# Minibinder variants against a bacterial BrnT family toxin

The surface that the binder covered on this bacterial BrnT family toxin ran from a largely hydrophobic patch of strand and loop to an arginine-rich stretch ending in a helix. The 74-residue minibinder lay across it with helices 2 and 3 and the loop between them. All structures and effects on binding were computed, so they are plausible estimates rather than measurements.

Target sequence: MDYEWDPRKAAHNLSKHGVDFADAVVALEDENALTIEDRDSGELRFKTLGMGPYLKVLYVVHAERGNNRIRIISARRATRREIRQYYQGLDHHG

Starting binder: SLEAILASFLEEAKTGRMSRREFRRVRRFFIRQLMSIVEEEDRQGDGNEDEEYLSEKANALQDAFKPIAEAFNA

Each variant was compared with its parent sequence, the best design up to that point, and only improvements were carried forward. Residues belong to the binder unless marked as the target's.

## 1. F65M

The predicted consequence of F65M for complex formation was a loss. In helix 3, F65 had rested against target Y54 and L55, whereas methionine kept only the leucine contact. L34 also lost target L55. Despite new contacts elsewhere, the ring probably filled this patch better than a flexible chain.

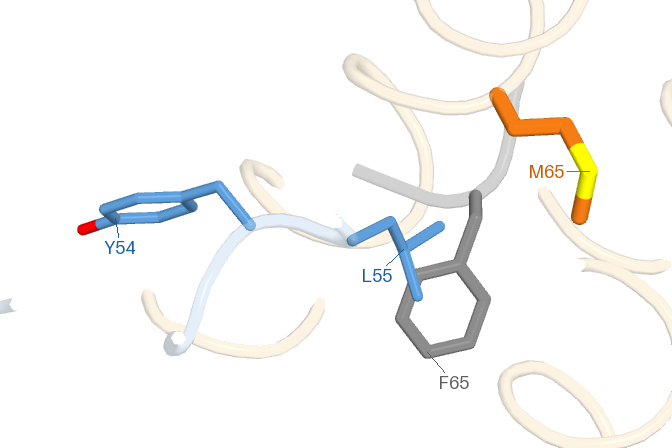
F65M beside target Y54 and L55, with the old side chain gray, the new one orange and target residues blue. In every panel, a dashed line is a polar contact in that particular model; the discussion ignores those that don't recur across predictions.

## 2. K66Y

K66Y pushed modelled binding downward. Lysine and tyrosine both lay against target Y54 from helix 3, so the contacts did not explain the drop. A bulky ring may have fitted less comfortably than lysine's slender chain.

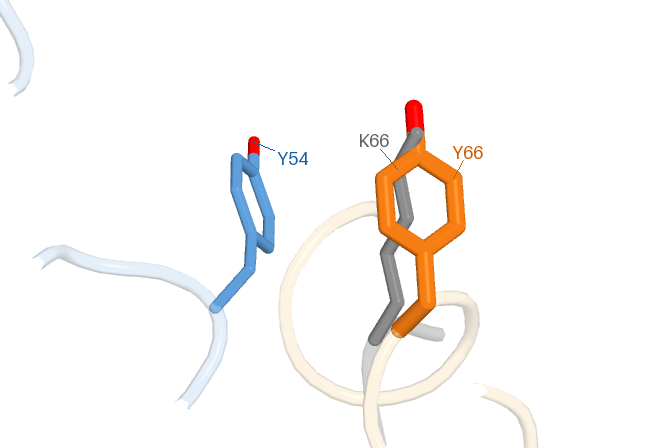
K66Y next to target Y54.

## 3. K66R

Once K66R was introduced, the design was predicted to bind neither more tightly nor more weakly. Arginine kept the contact with target Y54, and E52 gained a salt bridge to target R77. Another long, positively charged side chain apparently served as well as lysine.

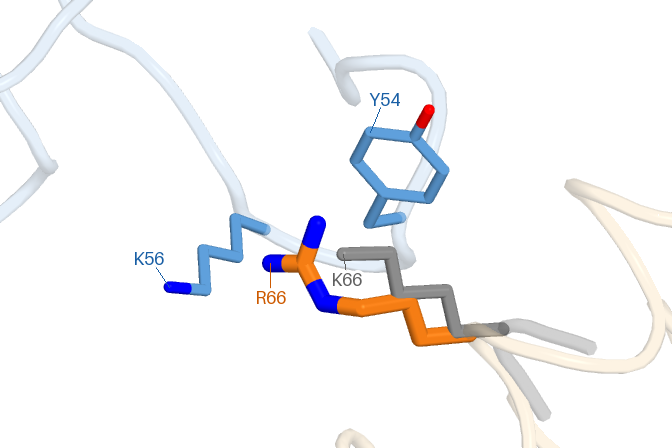
K66R with target Y54 and K56.

## 4. E49Y

After E49Y, the computed interaction persisted at about the same strength. This loop residue gave up salt bridges to target R81 and R84, although the ring leaned on both. Its backbone hydrogen bonds to target R80 and R81 survived and may have mattered more than its charge.

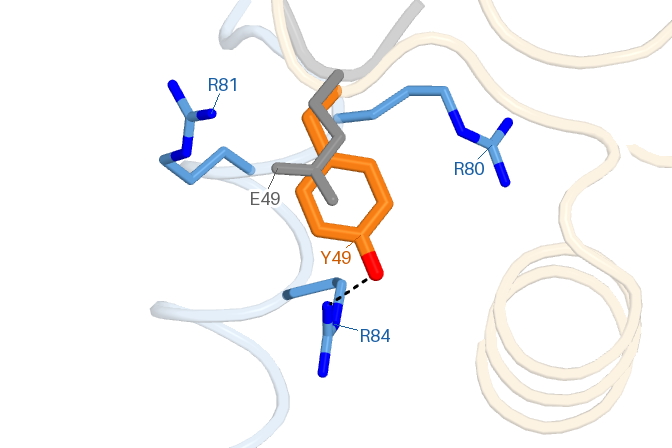
E49Y among target R80, R81 and R84.

## 5. E51D

E51D was predicted to roughly preserve the parent sequence's affinity. This loop position met target R80 backbone to backbone, a hydrogen bond that remained when the side chain was shortened.

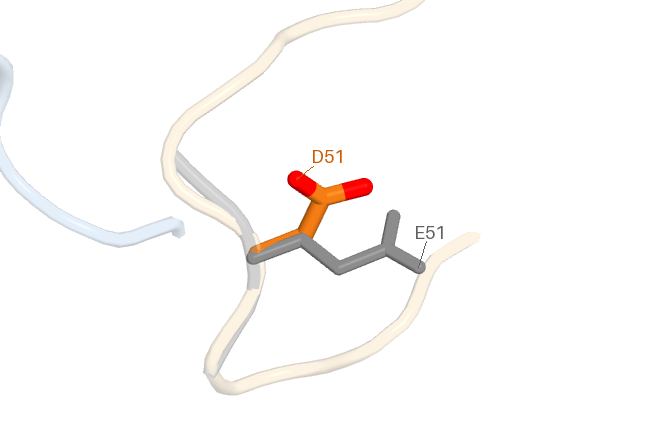
E51D, with no target residue near enough to be drawn.

## 6. D42A

With D42A in place, the binder outperformed the parent sequence in the prediction. In helix 2, D42 had formed salt bridges to target R80 and R84. Now A42, V38 and E39 all nestled against target R84, and D46 gained a backbone hydrogen bond to target R80. The small side chain may have allowed packing worth more than the exposed charge pairs. D42A was carried forward.

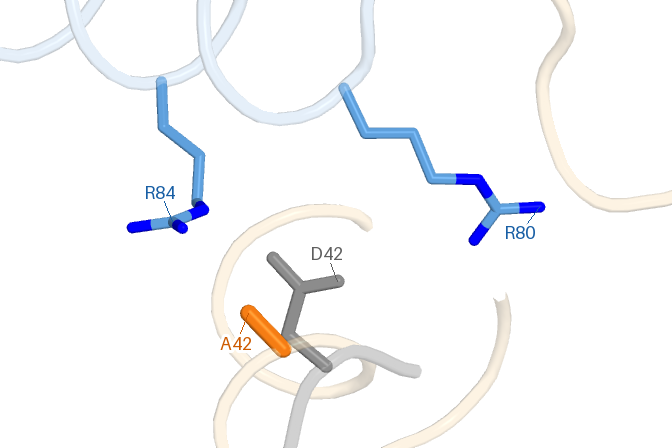
D42A beside target R80 and R84.

## 7. D46I

For D46I, the modelled effect on complex formation was a gain. The loop aspartate had made a backbone hydrogen bond to target R80, which isoleucine only grazed, while Y53 gained packing against target R77. The benefit may have come indirectly, through the loop's shape. D46I joined the parent sequence.

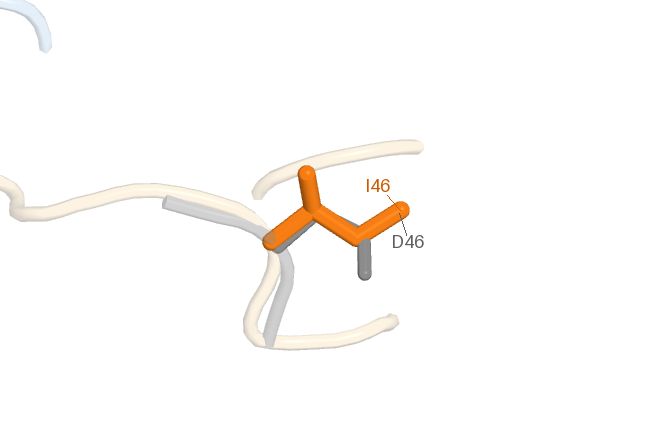
D46I, with no target residue within drawing distance.

## 8. E70D

E70D left predicted binding basically where it was. Either acid in helix 3 touched target Y54 and hydrogen-bonded to it, so the extra length seemed unnecessary. Y53 lost its packing against target R77 at no evident cost.

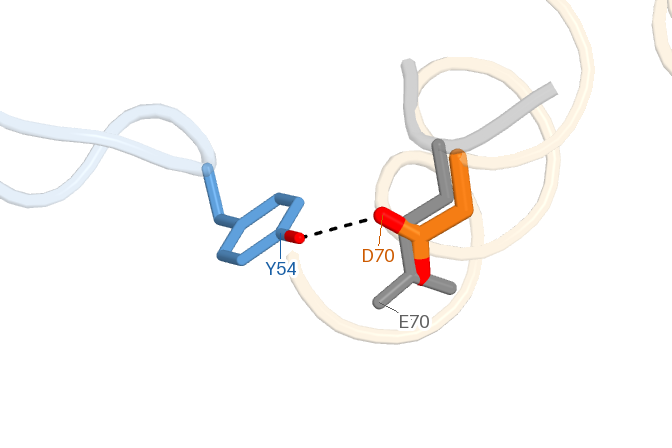
E70D next to target Y54.

## 9. E51Y and F65L

Once E51Y and F65L were introduced, the design became a far weaker binder in the prediction. It could not be placed reliably on the target, so its contacts were unknown. Loop residue E51 had bonded to the backbone of target R80, and F65 had covered target Y54 and L55. The F65M result made the lost ring a suspect, but neither change was tested alone.

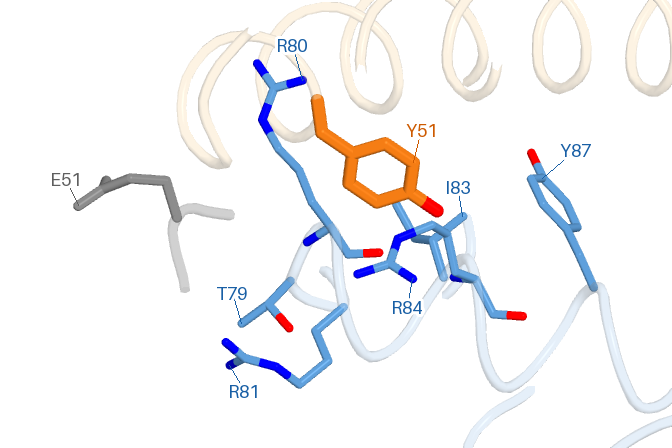
E51Y, with the variant laid onto the earlier design's pose, near target T79, R80, R81, I83, R84 and Y87.

## 10. Y53D

Following Y53D, the modelled interaction held about steady. The loop tyrosine's hydrogen bond and packing with target R77 gave way to a salt bridge, and E52 paired with the same arginine. The backbone hydrogen bond to target R80 remained. Charge pairing apparently made up for the ring.

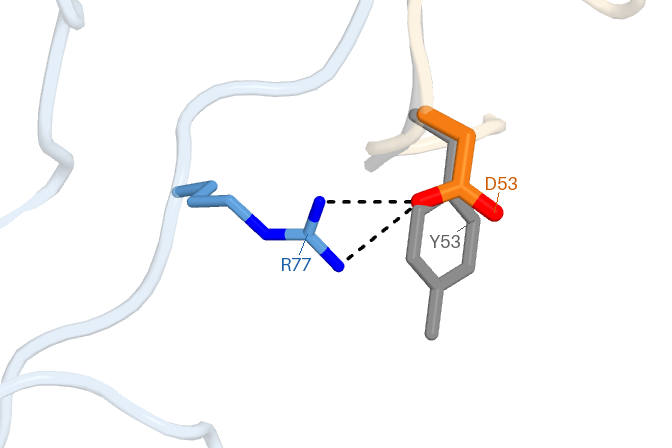
Y53D beside target R77.

## 11. L34V

L34V, compared with the parent sequence, was predicted to reduce affinity. Leucine had reached target L55 from helix 2, but valine merely brushed target Y87. V38 and A42 also traded target R84 for target R80. Valine was probably too short, and its branching near the backbone suits helices less well.

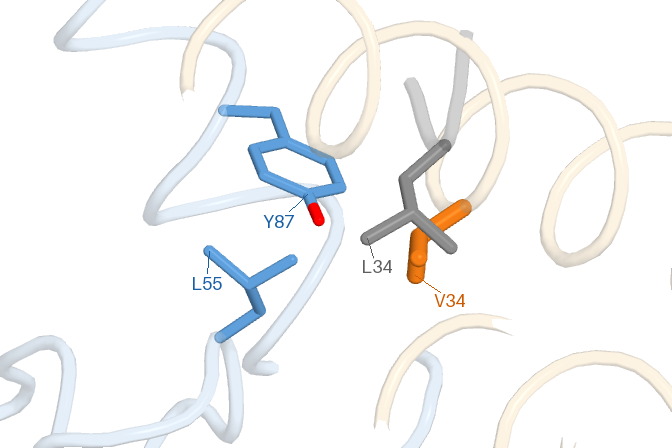
L34V with target L55 and Y87.

## 12. K66I

With K66I in place, the binder was computed to underperform the parent sequence. Contact with target Y54 persisted, leaving the cause unclear. Together with the tyrosine and arginine variants, this suggested a preference for a long, flexible, positive side chain.

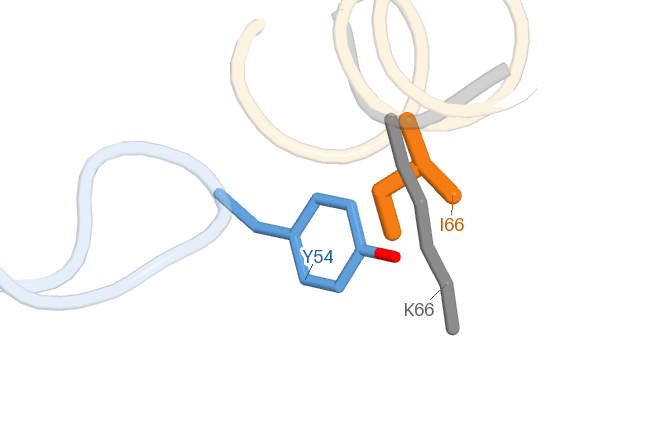
K66I next to target Y54.

## 13. Q62N

The expected consequence of Q62N for complex formation was a large loss. From helix 3, glutamine had hydrogen-bonded to the backbone of target L55. Asparagine, a carbon shorter, only skimmed target Y54, L55 and K56, and helix 2 contacts rearranged. Its amide probably could not reach that backbone.

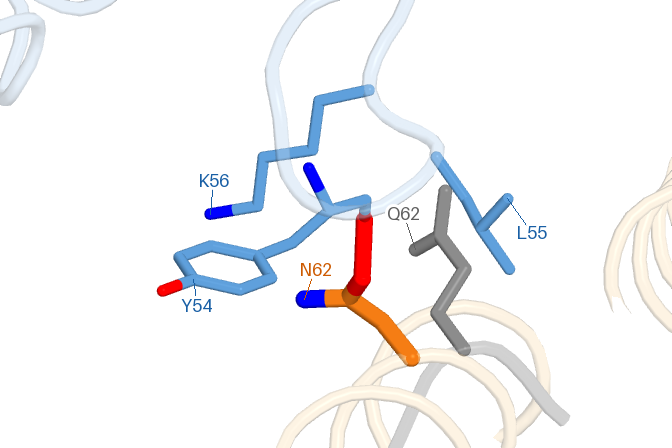
Q62N near target Y54, L55 and K56.

## 14. I31F

I31F drove predicted binding down. In helix 2, isoleucine had sat against target M51 and L55. Phenylalanine kept the methionine, lost the leucine and reached target V57, I83, Y86, Y87 and L90. However, V38 lost target Y87, A42 lost target R84, and E51 lost its backbone bond to target R80. The larger ring may have disturbed the surrounding fit.

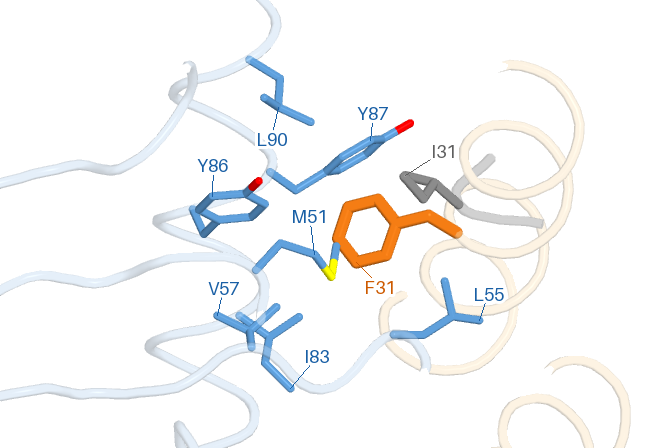
I31F among target M51, L55, V57, I83, Y86, Y87 and L90.

## 15. L6I and L54D

Once L6I and L54D were introduced, the design was predicted to be a tighter binder. Position 6 in helix 1 had no lasting target contact before or after. In the loop, L54 had touched target I83, whereas aspartate just grazed target R77. V38 gained target R80 and I83, and R27 gained target L55, while E51 and Y53 lost contacts. Repacking may have helped, but neither change could be credited alone. Both were carried forward.

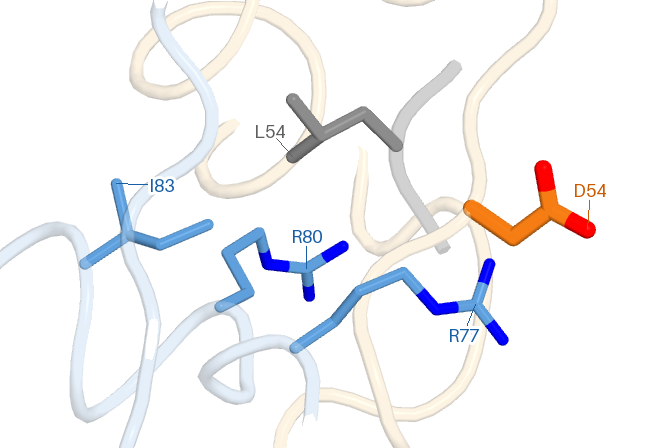
L54D with target R77, R80 and I83.

## 16. E41P and D54F

After E41P and D54F, the computed interaction weakened sharply. E41 in helix 2 had scarcely met target R80, and proline made no consistent contact. F54 lay against target R80 and I83, but the binder shifted, parting I31 from target M51 and A42 from target R80. Proline may have distorted the helix, although the changes were not separated.

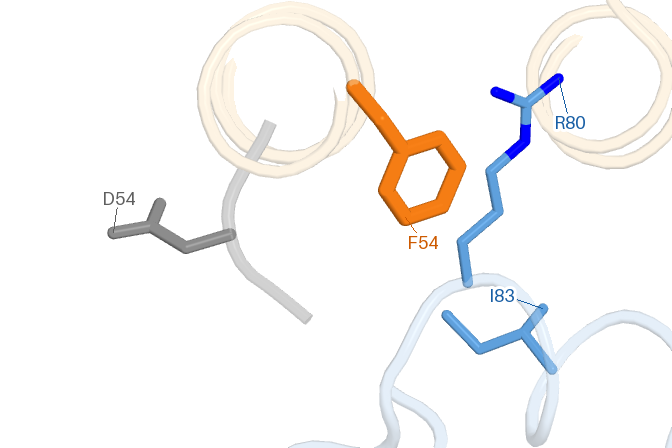
D54F near target R80 and I83, with the old binder laid onto the new pose.

## 17. Q62D

Q62D was predicted to lower affinity relative to the parent sequence. Aspartate retained a hydrogen bond to the backbone of target L55 and added a salt bridge to target K56. Yet R27, I31 and L34 all lost target L55, though L61 gained it. As with asparagine, a shorter side chain seemed to unsettle the packing of helix 2.

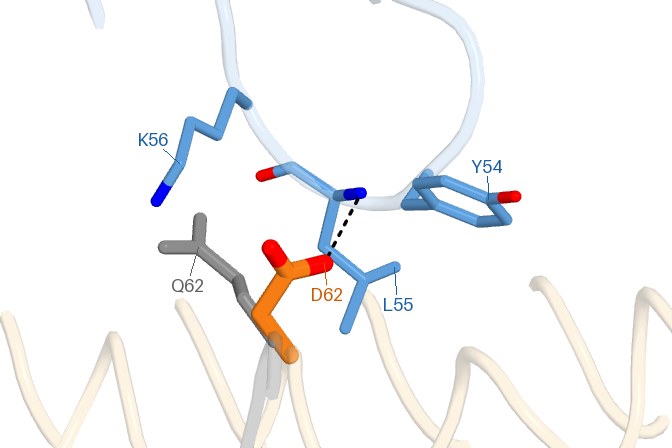
Q62D beside target Y54, L55 and K56.

## The best design and what the target wants

Variant 15 was the best overall. It carried L6I, D42A, D46I and L54D, had a confidently modelled interface, and was predicted to bind far better than the start.

Final binder: SLEAIIASFLEEAKTGRMSRREFRRVRRFFIRQLMSIVEEEARQGIGNEDEEYDSEKANALQDAFKPIAEAFNA

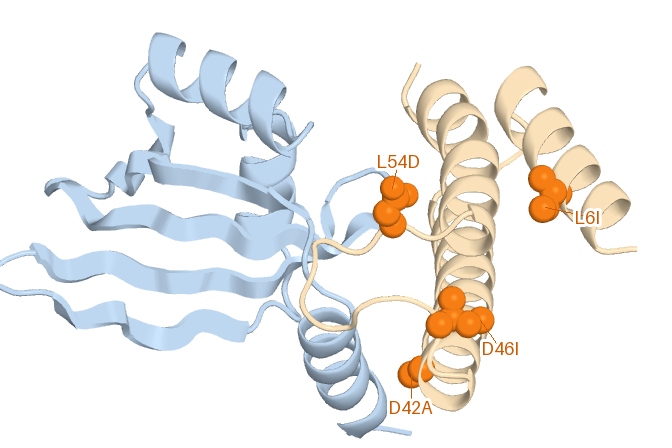
The final complex, with the target pale blue, the binder pale orange and side chains that differ from the start as orange spheres.

The predictions favored hydrophobic cover over target M51, Y54 and L55, with isoleucine at binder position 31, leucine at 34 and phenylalanine at 65. They also favored glutamine at 62, reaching the backbone of target L55, and lysine or arginine at 66. Along the target's arginine-rich helix, V38 supplied packing, and alanine at 42 and isoleucine at 46 were preferred to aspartate, so opposite charge was no guarantee of a better fit. Loop positions 49, 51 and 53 tolerated single changes that kept their backbone hydrogen bonds, and position 70 accepted either acid.

The predictions argued against shortening 34 or 62, replacing the ring at 65, and placing phenylalanine at 31 or tyrosine or isoleucine at 66. They strongly disfavored E51Y with F65L, and E41P with D54F, each judged only as a pair.